The target is the bacterial 50S ribosomal protein L30.

Target sequence: MTKTTTGKGMGKMVRVTQVRSAIGGTTRQRESLRGLGLRRIGASAIVQDNPANRGLIRRVQHLLAVEE

Starting antibody Fv, with its heavy (HC) and light (LC) chains each numbered sequentially: VH: QVQLQQSGAELVKPGASVKLSCTPSGFSLSFLIIQWVKQRPEQGLEWIGRISLSNGYTKYDPKFQGKATITADTSSNTAYLQLSSLTSEDTAVYYCASKALLLGGDDDKQYWGQGTTVTVSS VL: DIEMTQSPSSLGVSVGEKVTMSCKSSQNLLDEKNKISGLAWYQQKPGQSPKLLIYWASIRESGVPDRFTGTGSGTDFTLTISSVKAEDLAVYYCQQHYSNPRTFGAGTKLELK

Backbone model:
Amino acid sequence: MTKTTTGKGMGKMVRVTQVRSAIGGTTRQRESLRGLGLRRIGASAIVQDNPANRGLIRRVQHLLAVEE
Amino acid sequence: QVQLQQSGAELVKPGASVKLSCTPSGFSLSFLIIQWVKQRPEQGLEWIGRISLSNGYTKYDPKFQGKATITADTSSNTAYLQLSSLTSEDTAVYYCASKALLLGGDDDKQYWGQGTTVTVSS
Amino acid sequence: DIEMTQSPSSLGVSVGEKVTMSCKSSQNLLDEKNKISGLAWYQQKPGQSPKLLIYWASIRESGVPDRFTGTGSGTDFTLTISSVKAEDLAVYYCQQHYSNPRTFGAGTKLELK
Repeated sequence: MTKTTTGKGMGKMVRVTQVRSAIGGTTRQRESLRGLGLRRIGASAIVQDNPANRGLIRRVQHLLAVEE
Repeated sequence: QVQLQQSGAELVKPGASVKLSCTPSGFSLSFLIIQWVKQRPEQGLEWIGRISLSNGYTKYDPKFQGKATITADTSSNTAYLQLSSLTSEDTAVYYCASKALLLGGDDDKQYWGQGTTVTVSS
Repeated sequence: DIEMTQSPSSLGVSVGEKVTMSCKSSQNLLDEKNKISGLAWYQQKPGQSPKLLIYWASIRESGVPDRFTGTGSGTDFTLTISSVKAEDLAVYYCQQHYSNPRTFGAGTKLELK
């Protein structure tokens, strides 16, 4: 283990799975899914828990199952 | 202050159903996941399943499909575990647990409820 | 399901001793892209709820003392307590969080001699 004194989320990861279709969604929503590496229902990715990825997840949270 | 408050102990008869509750407070409700875990006396921990409060999506251990139903009520911020067709094998302590995903900061950690004891006896 | 095997089932130690305990999974828990393994360690003291100590094999949960260290990757994992305190009396469970359903090991009970 390496622990920093800053408390940064270095090494923090979350799994996201697309559980609903992006059909009927906005261009921003589809781009957010691609930014997370998700291309279709059933796709899953492990992403770093950082501000950029939190923004992507927030935009499409209705389409995702988010896990640790 | 973050906490998970679980409903009180249940003494029930075989064949009945029971519905346990878990109420988080102090969480941002976006991205909350509530998990349920079973612990029989002198046995280890068993993951039952979980619910995502943002969209109601659930996932279960197949062993508990048909036994357990996990739901949530966003108006009351409460997650539920319903156990059906109770037998002595269902006698256990049931815990809820949650990690406050995407709250950010140093307090991003997992919290557990105090547990609810279910006793199934004739 | 991914089976988790812990050893030993119980372990007697004195305060101040270094302790190691093992957890092995029936399947590889390594995410090749990110080079991290989905393995957690939990502590459960008598009469209390479980408490998360370590996740992603080596990341200490906030508030967990530095004496607790998780190591290992893939299928073989170790929890180390560098200098045991009396308050560390507990059962320690590993849990894989790589896939669903999440599965726990049977636990290692830490006892004072």

All structures and binding changes here are computational predictions, not experimental observations.

## Step 1: LC 31 and 59

The LC replacements are D to E at position 31, which contacts target I46, and I to P at position 59, which touches target G11. Predicted binding is unchanged, and both are dropped. E31 still meets I46, while P59 loses its contact, which may therefore matter little.

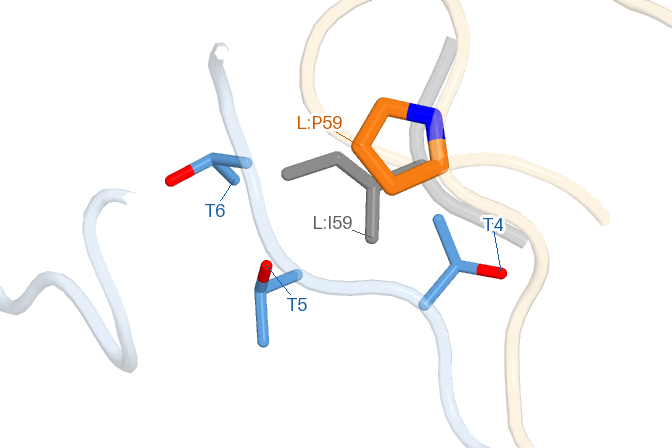
LC I to P at position 59 beside target T4, T5 and T6, with the old side chain gray, the new orange and the target blue. Here and below, any dashes link polar atoms that lie close in one sampled model; the description keeps to bonds found in a majority of the models.

## Step 2: HC 108

HC D108 forms a salt bridge with target K12 but lies near the like-charged target D49. With D to S at position 108, computed binding holds level, so D stays. Serine hydrogen-bonds to K12, and relief from repulsion may offset the lost bridge.

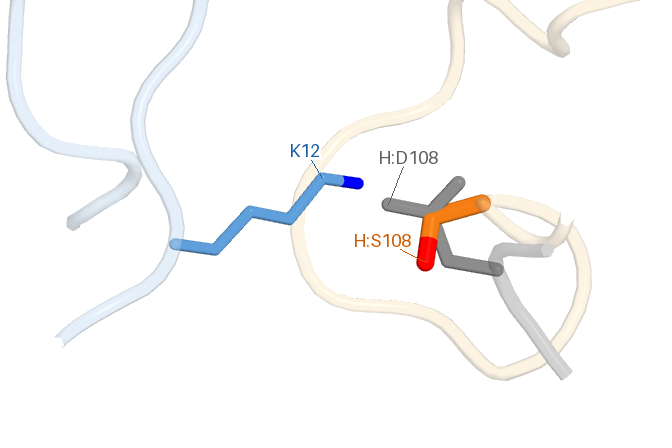
HC D to S at position 108, with target K12.

## Step 3: HC 108, LC 56

HC D to E at position 108 accompanies LC W to M at position 56. W56 lies against target M13 and I46 and hydrogen-bonds to the M13 backbone. Predicted binding is greatly reduced, and neither is kept. No reliable pose emerges. Methionine lacks the broad ring and its hydrogen-bond donor, but either replacement could be responsible.

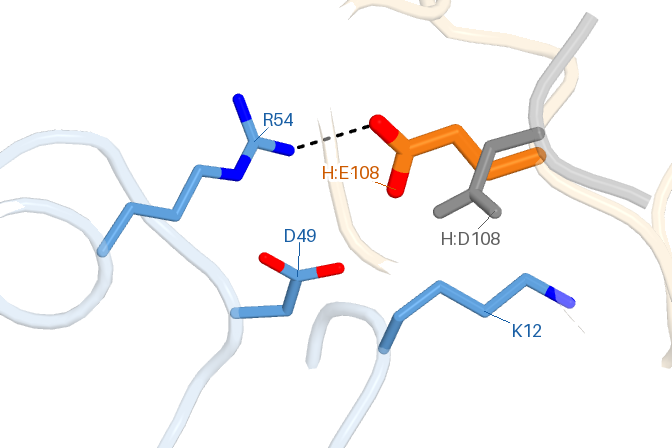
HC D to E at position 108, with target K12, D49 and R54.

## Step 4: HC 104

In CDR-H3, G104 only grazes the target's helical R54. The replacement, G to D at position 104, is predicted to strengthen binding and carries forward. D104 forms a salt bridge with R54, the likely source of the gain. HC K99 also pairs with target E68.

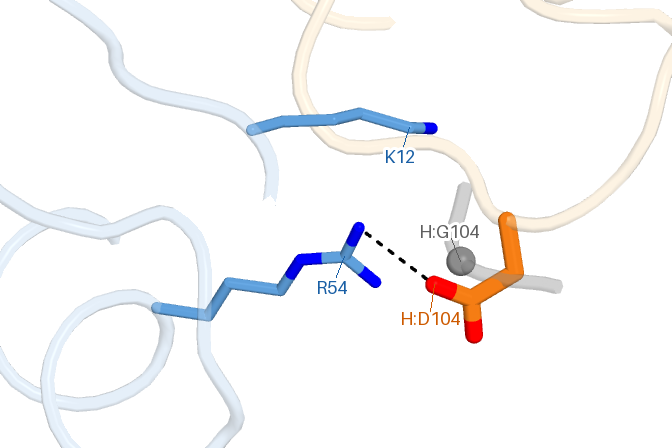
HC G to D at position 104, with target K12 and R54.

## Step 5: HC 105, LC 33

HC G to A at position 105 alters a residue that brushes target K12, and LC K to R at position 33 alters one without lasting contact. Computed binding goes down, and both are discarded. Neither new residue engages the target. Despite gains elsewhere, HC K99 loses target E68 and HC L103 its hydrogen bond to target R54, perhaps because the loop needs glycine's flexibility.

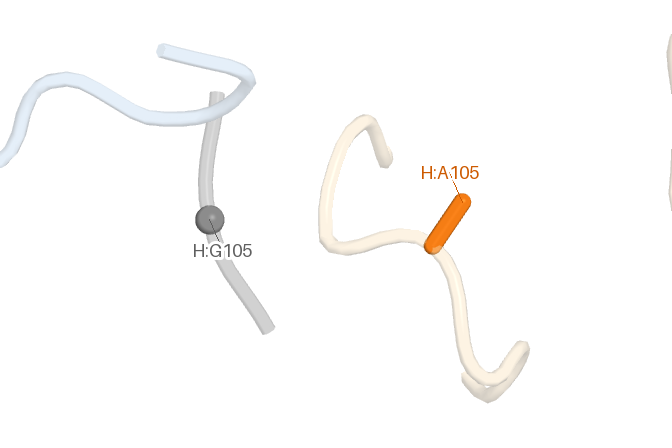
HC G to A at position 105, with no target residue near enough to show.

## Step 6: HC 57 and 101

The HC takes Y to W at position 57, which contacts target V19 and A65, and L to P at position 101, which contacts target V66 and E67. The pair is predicted to weaken binding and is dropped. The pose shifts, W57 meets target T17 and V19, and P101 disengages. Added bulk or a stiffer loop could explain this.

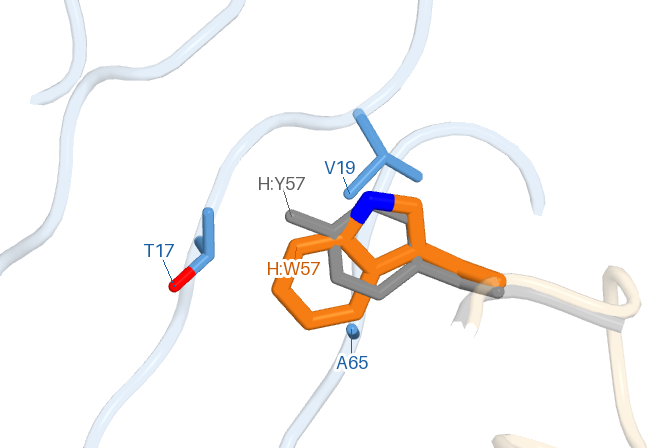
HC Y to W at position 57, with target T17, V19 and A65.

## Step 7: HC 57 and 99

HC Y to D at position 57 removes the ring from target V19 and A65, while HC K to R at position 99 changes the salt-bridge partner of target E68. Predicted binding is improved, and both join the best design so far. D57 still touches V19, and R99 touches E68 without the bridge. These contacts leave the gain unexplained.

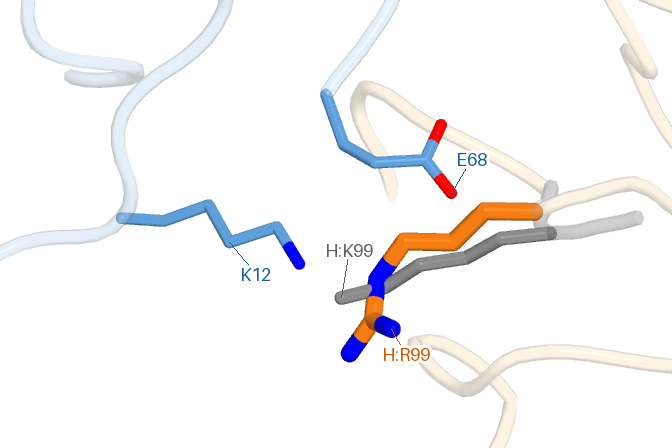
HC K to R at position 99, with target K12 and E68.

## Step 8: HC 30 and 104

The HC replacements are S to I at position 30, which has no stable contact, and D to Q at position 104, which pairs with target R54. Computed binding goes down, so neither stays. I30 reaches target Q61, but neutral Q104 loses R54, probably the larger effect.

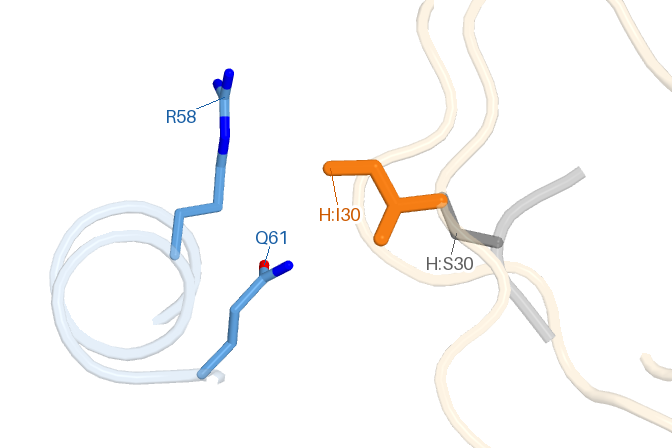
HC S to I at position 30, with target R58 and Q61.

## Step 9: HC 33, LC 56

HC I33 contacts target E67, and LC W56 covers target M13, I46 and E68. With HC I to P at position 33 and LC W to L at position 56, predicted binding falls sharply, and both are dropped. The Fv docks differently, with P33 at target E68 and L56 at target T17 and A65. The tryptophan may anchor the pose, though proline could also distort CDR-H1.

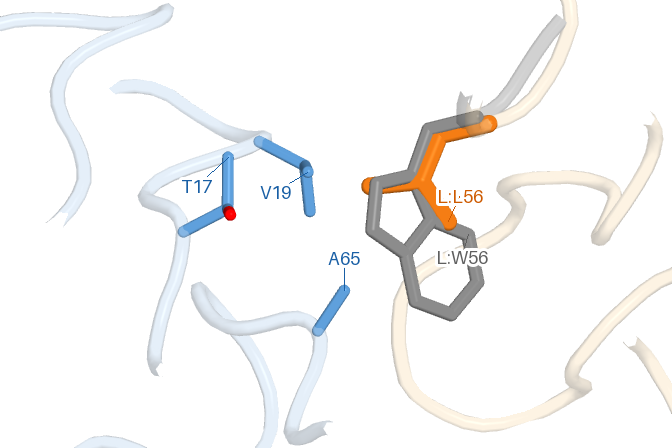
LC W to L at position 56, with target T17, V19 and A65.

## Step 10: HC 57, LC 34

HC D to F at position 57, beside target V19, comes with LC N to K at position 34. N34 contacts target M13 and hydrogen-bonds to the target I46 backbone. Computed binding goes far down, and the pair is discarded. F57 keeps V19, while K34 touches only I46. Trading a hydrogen-bonding amide for a charge beside hydrophobic residues may be costly.

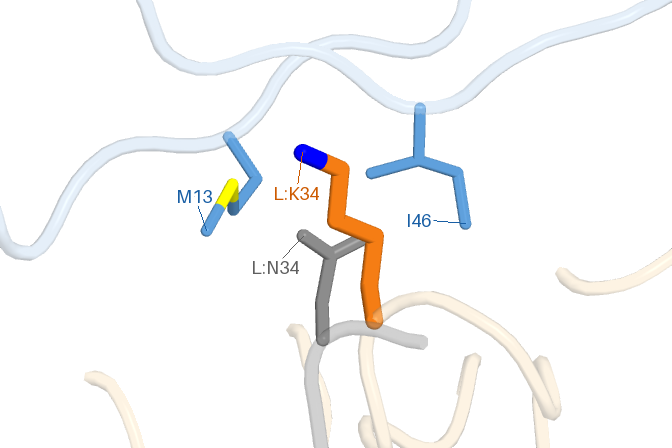
LC N to K at position 34, with target M13 and I46.

## Step 11: HC 108, LC 31

HC D to T at position 108 changes the partner of target K12, and LC D to E at position 31 revisits the target I46 contact. Predicted binding is reduced, and neither is kept. T108 hydrogen-bonds to target D49, HC D107 takes over K12, and E31 keeps I46. No clear cause appears in these contacts.

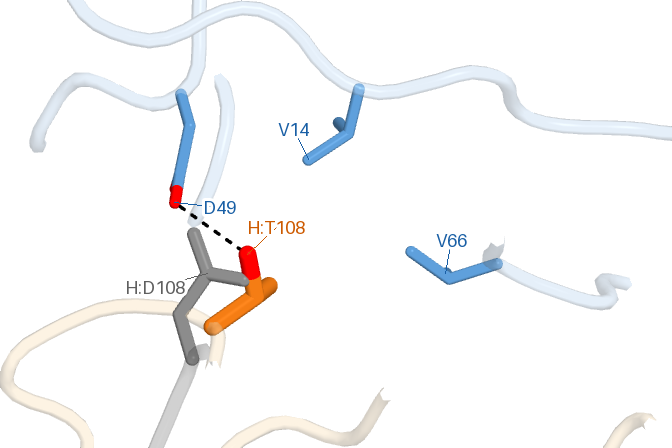
HC D to T at position 108, with target V14, D49 and V66.

## Step 12: HC 99 and 102, LC 97

The replacements are HC R to K at position 99, HC L to M at position 102 and LC H to N at position 97. R99 contacts target E68, L102 rests on target R54, I57 and R58, and H97 skims target R15 and E68. Together they are predicted to weaken binding greatly and are dropped. N97 engages R15 and E68, but K99 leaves E68 and M102 merely grazes R54. Lost CDR-H3 packing plausibly dominates.

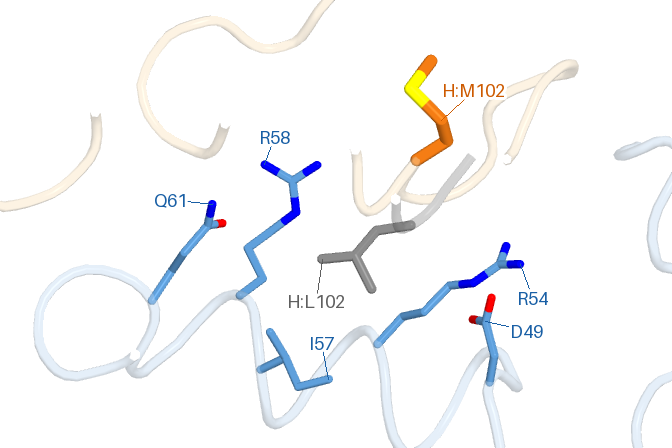
HC L to M at position 102, with target R54, I57 and R58.

## Step 13: LC 36 and 102

The LC takes I to G at position 36, which contacts target M10 and M13, and R to H at position 102. R102 sits near target R15, forms a salt bridge with target E67 and hydrogen-bonds to the target E68 backbone. Computed binding drops steeply, so neither stays. The pose becomes uncertain, perhaps because hydrophobic packing and a charge pair go at once.

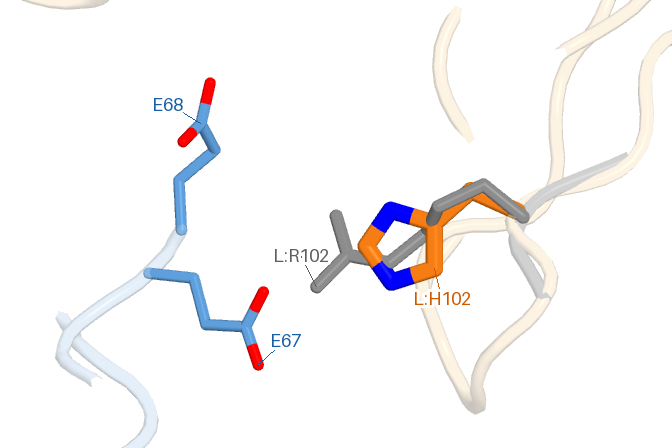
LC R to H at position 102, with target E67 and E68.

## Step 14: HC 30 and 33

HC S to I at position 30, a site without stable contact, is now paired with HC I to A at position 33, which touches target E67. Computed binding goes up, and both carry forward. I30 settles against target I57 and R58, A33 makes a backbone-to-backbone hydrogen bond with target V66, and HC L32 reaches target E67 and E68. The smaller alanine may let CDR-H1 approach the strand while isoleucine covers the helix.

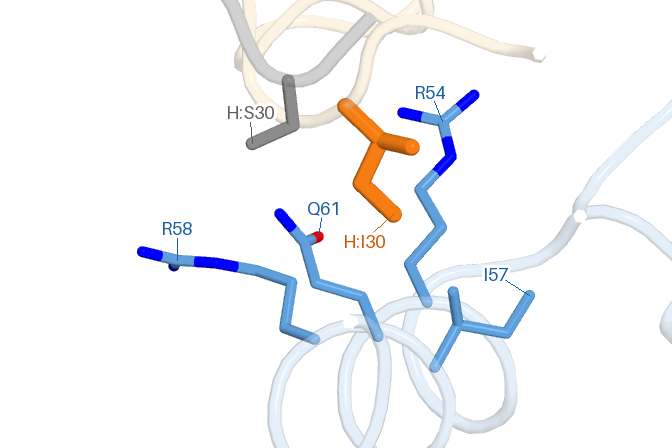
HC S to I at position 30, with target R54, I57, R58 and Q61.

## Step 15: HC 103, 104 and 108

The HC replacements are L to G at position 103, D to Q at position 104 and D to S at position 108. L103 grazes target R54, D104 no longer holds a contact, and D108 pairs with R54 near target D49. Predicted binding is improved, and all are kept. HC G103, D106 and D107 gain backbone hydrogen bonds to R54 as HC L102 loses its own, while Q104 and S108 make only light contact. A more flexible, less acidic loop may wrap R54 better. Unlike in step 8, D104 has no bridge to lose.

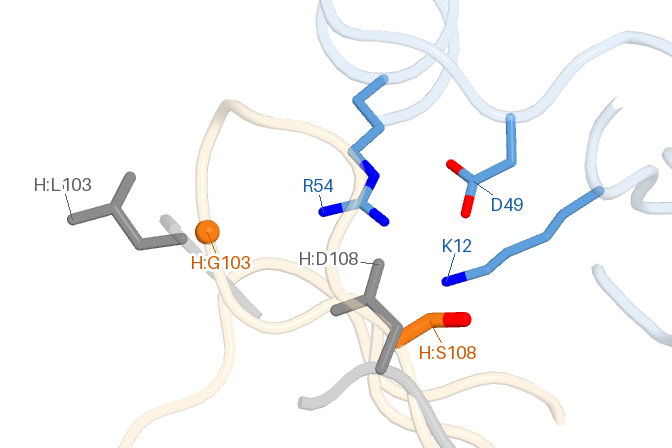
HC D to S at position 108 and L to G at position 103, with target K12, D49 and R54.

## Step 16: HC 52, 105 and 108

The HC takes S to F at position 52, G to T at position 105 and S to D at position 108. S52 hydrogen-bonds to the target L64 backbone, the G105 backbone to target R54, and S108 brushes target K12, D49 and R54. Predicted binding is much reduced, and none stays. The pose shifts, and F52 lies on target A65 and V66. D108 pairs with K12 and R54, but both hydrogen bonds vanish and HC L29 and I30 lose helix contacts. The larger residues probably disturb the fit.

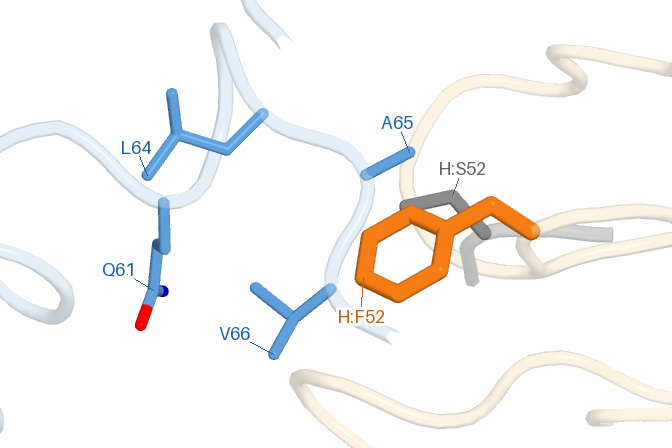
HC S to F at position 52, with target Q61, L64, A65 and V66.

## Step 17: HC 99 and 108

HC R to L at position 99 changes a residue now salt-bridged to target E68, and HC S to W at position 108 enlarges a lightly contacting one. Computed binding goes down heavily, and both are dropped. L99 touches target E67 and E68 but cannot pair with their charges. W108 meets target V14, D49 and V66, while HC L29, I30 and L32 lose contacts. The missing charge and added bulk may both contribute.

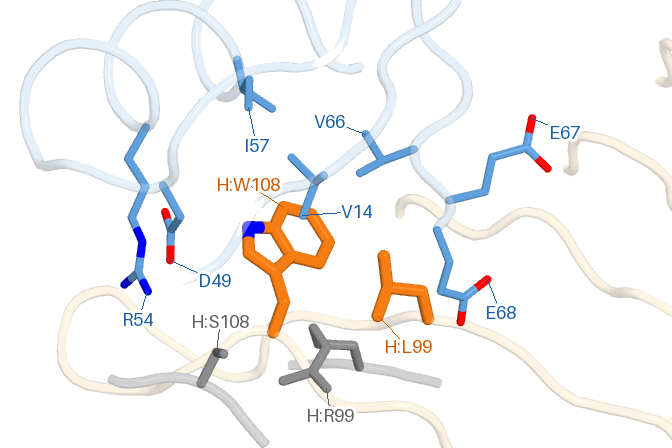
HC S to W at position 108 and R to L at position 99, with target V14, D49, V66 and E68.

## What the predictions favor

The best design comes from step 15, with predicted binding far stronger than at the start and a confidently modelled interface.

Final sequence: VH: QVQLQQSGAELVKPGASVKLSCTPSGFSLIFLAIQWVKQRPEQGLEWIGRISLSNGDTKYDPKFQGKATITADTSSNTAYLQLSSLTSEDTAVYYCASRALLGQGDDSKQYWGQGTTVTVSS VL: DIEMTQSPSSLGVSVGEKVTMSCKSSQNLLDEKNKISGLAWYQQKPGQSPKLLIYWASIRESGVPDRFTGTGSGTDFTLTISSVKAEDLAVYYCQQHYSNPRTFGAGTKLELK

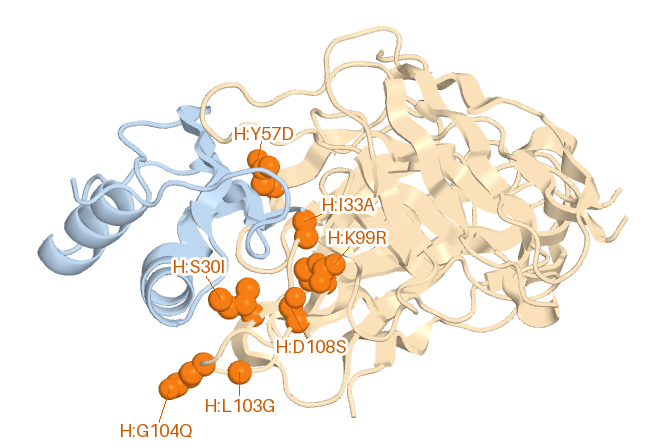
The final complex, with the target pale blue, the binder pale orange and the replaced side chains as orange spheres.

Most replacements come in groups, so single-position preferences are inferences. The predictions favor hydrophobic HC L29 and I30 against the target helix at R54, I57 and R58, with a flexible CDR-H3, including G103 and G105, offering its backbone to R54. Along the target's L64 to V66 strand, they favor small HC A33 and S52, which hydrogen-bond to its backbone.

The acidic target E67 and E68 suit positive partners: HC R50, HC R99 and LC R102. Target M13 and I46 suit the original LC group of aromatic W56, hydrophobic I36 and neutral N34.

Predicted binding is lower in every variant that replaces LC W56, gives up HC G105, introduces an HC proline, or places a new aromatic at HC 52, 57 or 108, so these are best avoided. An acid at HC 104 appears useful only while it reaches target R54.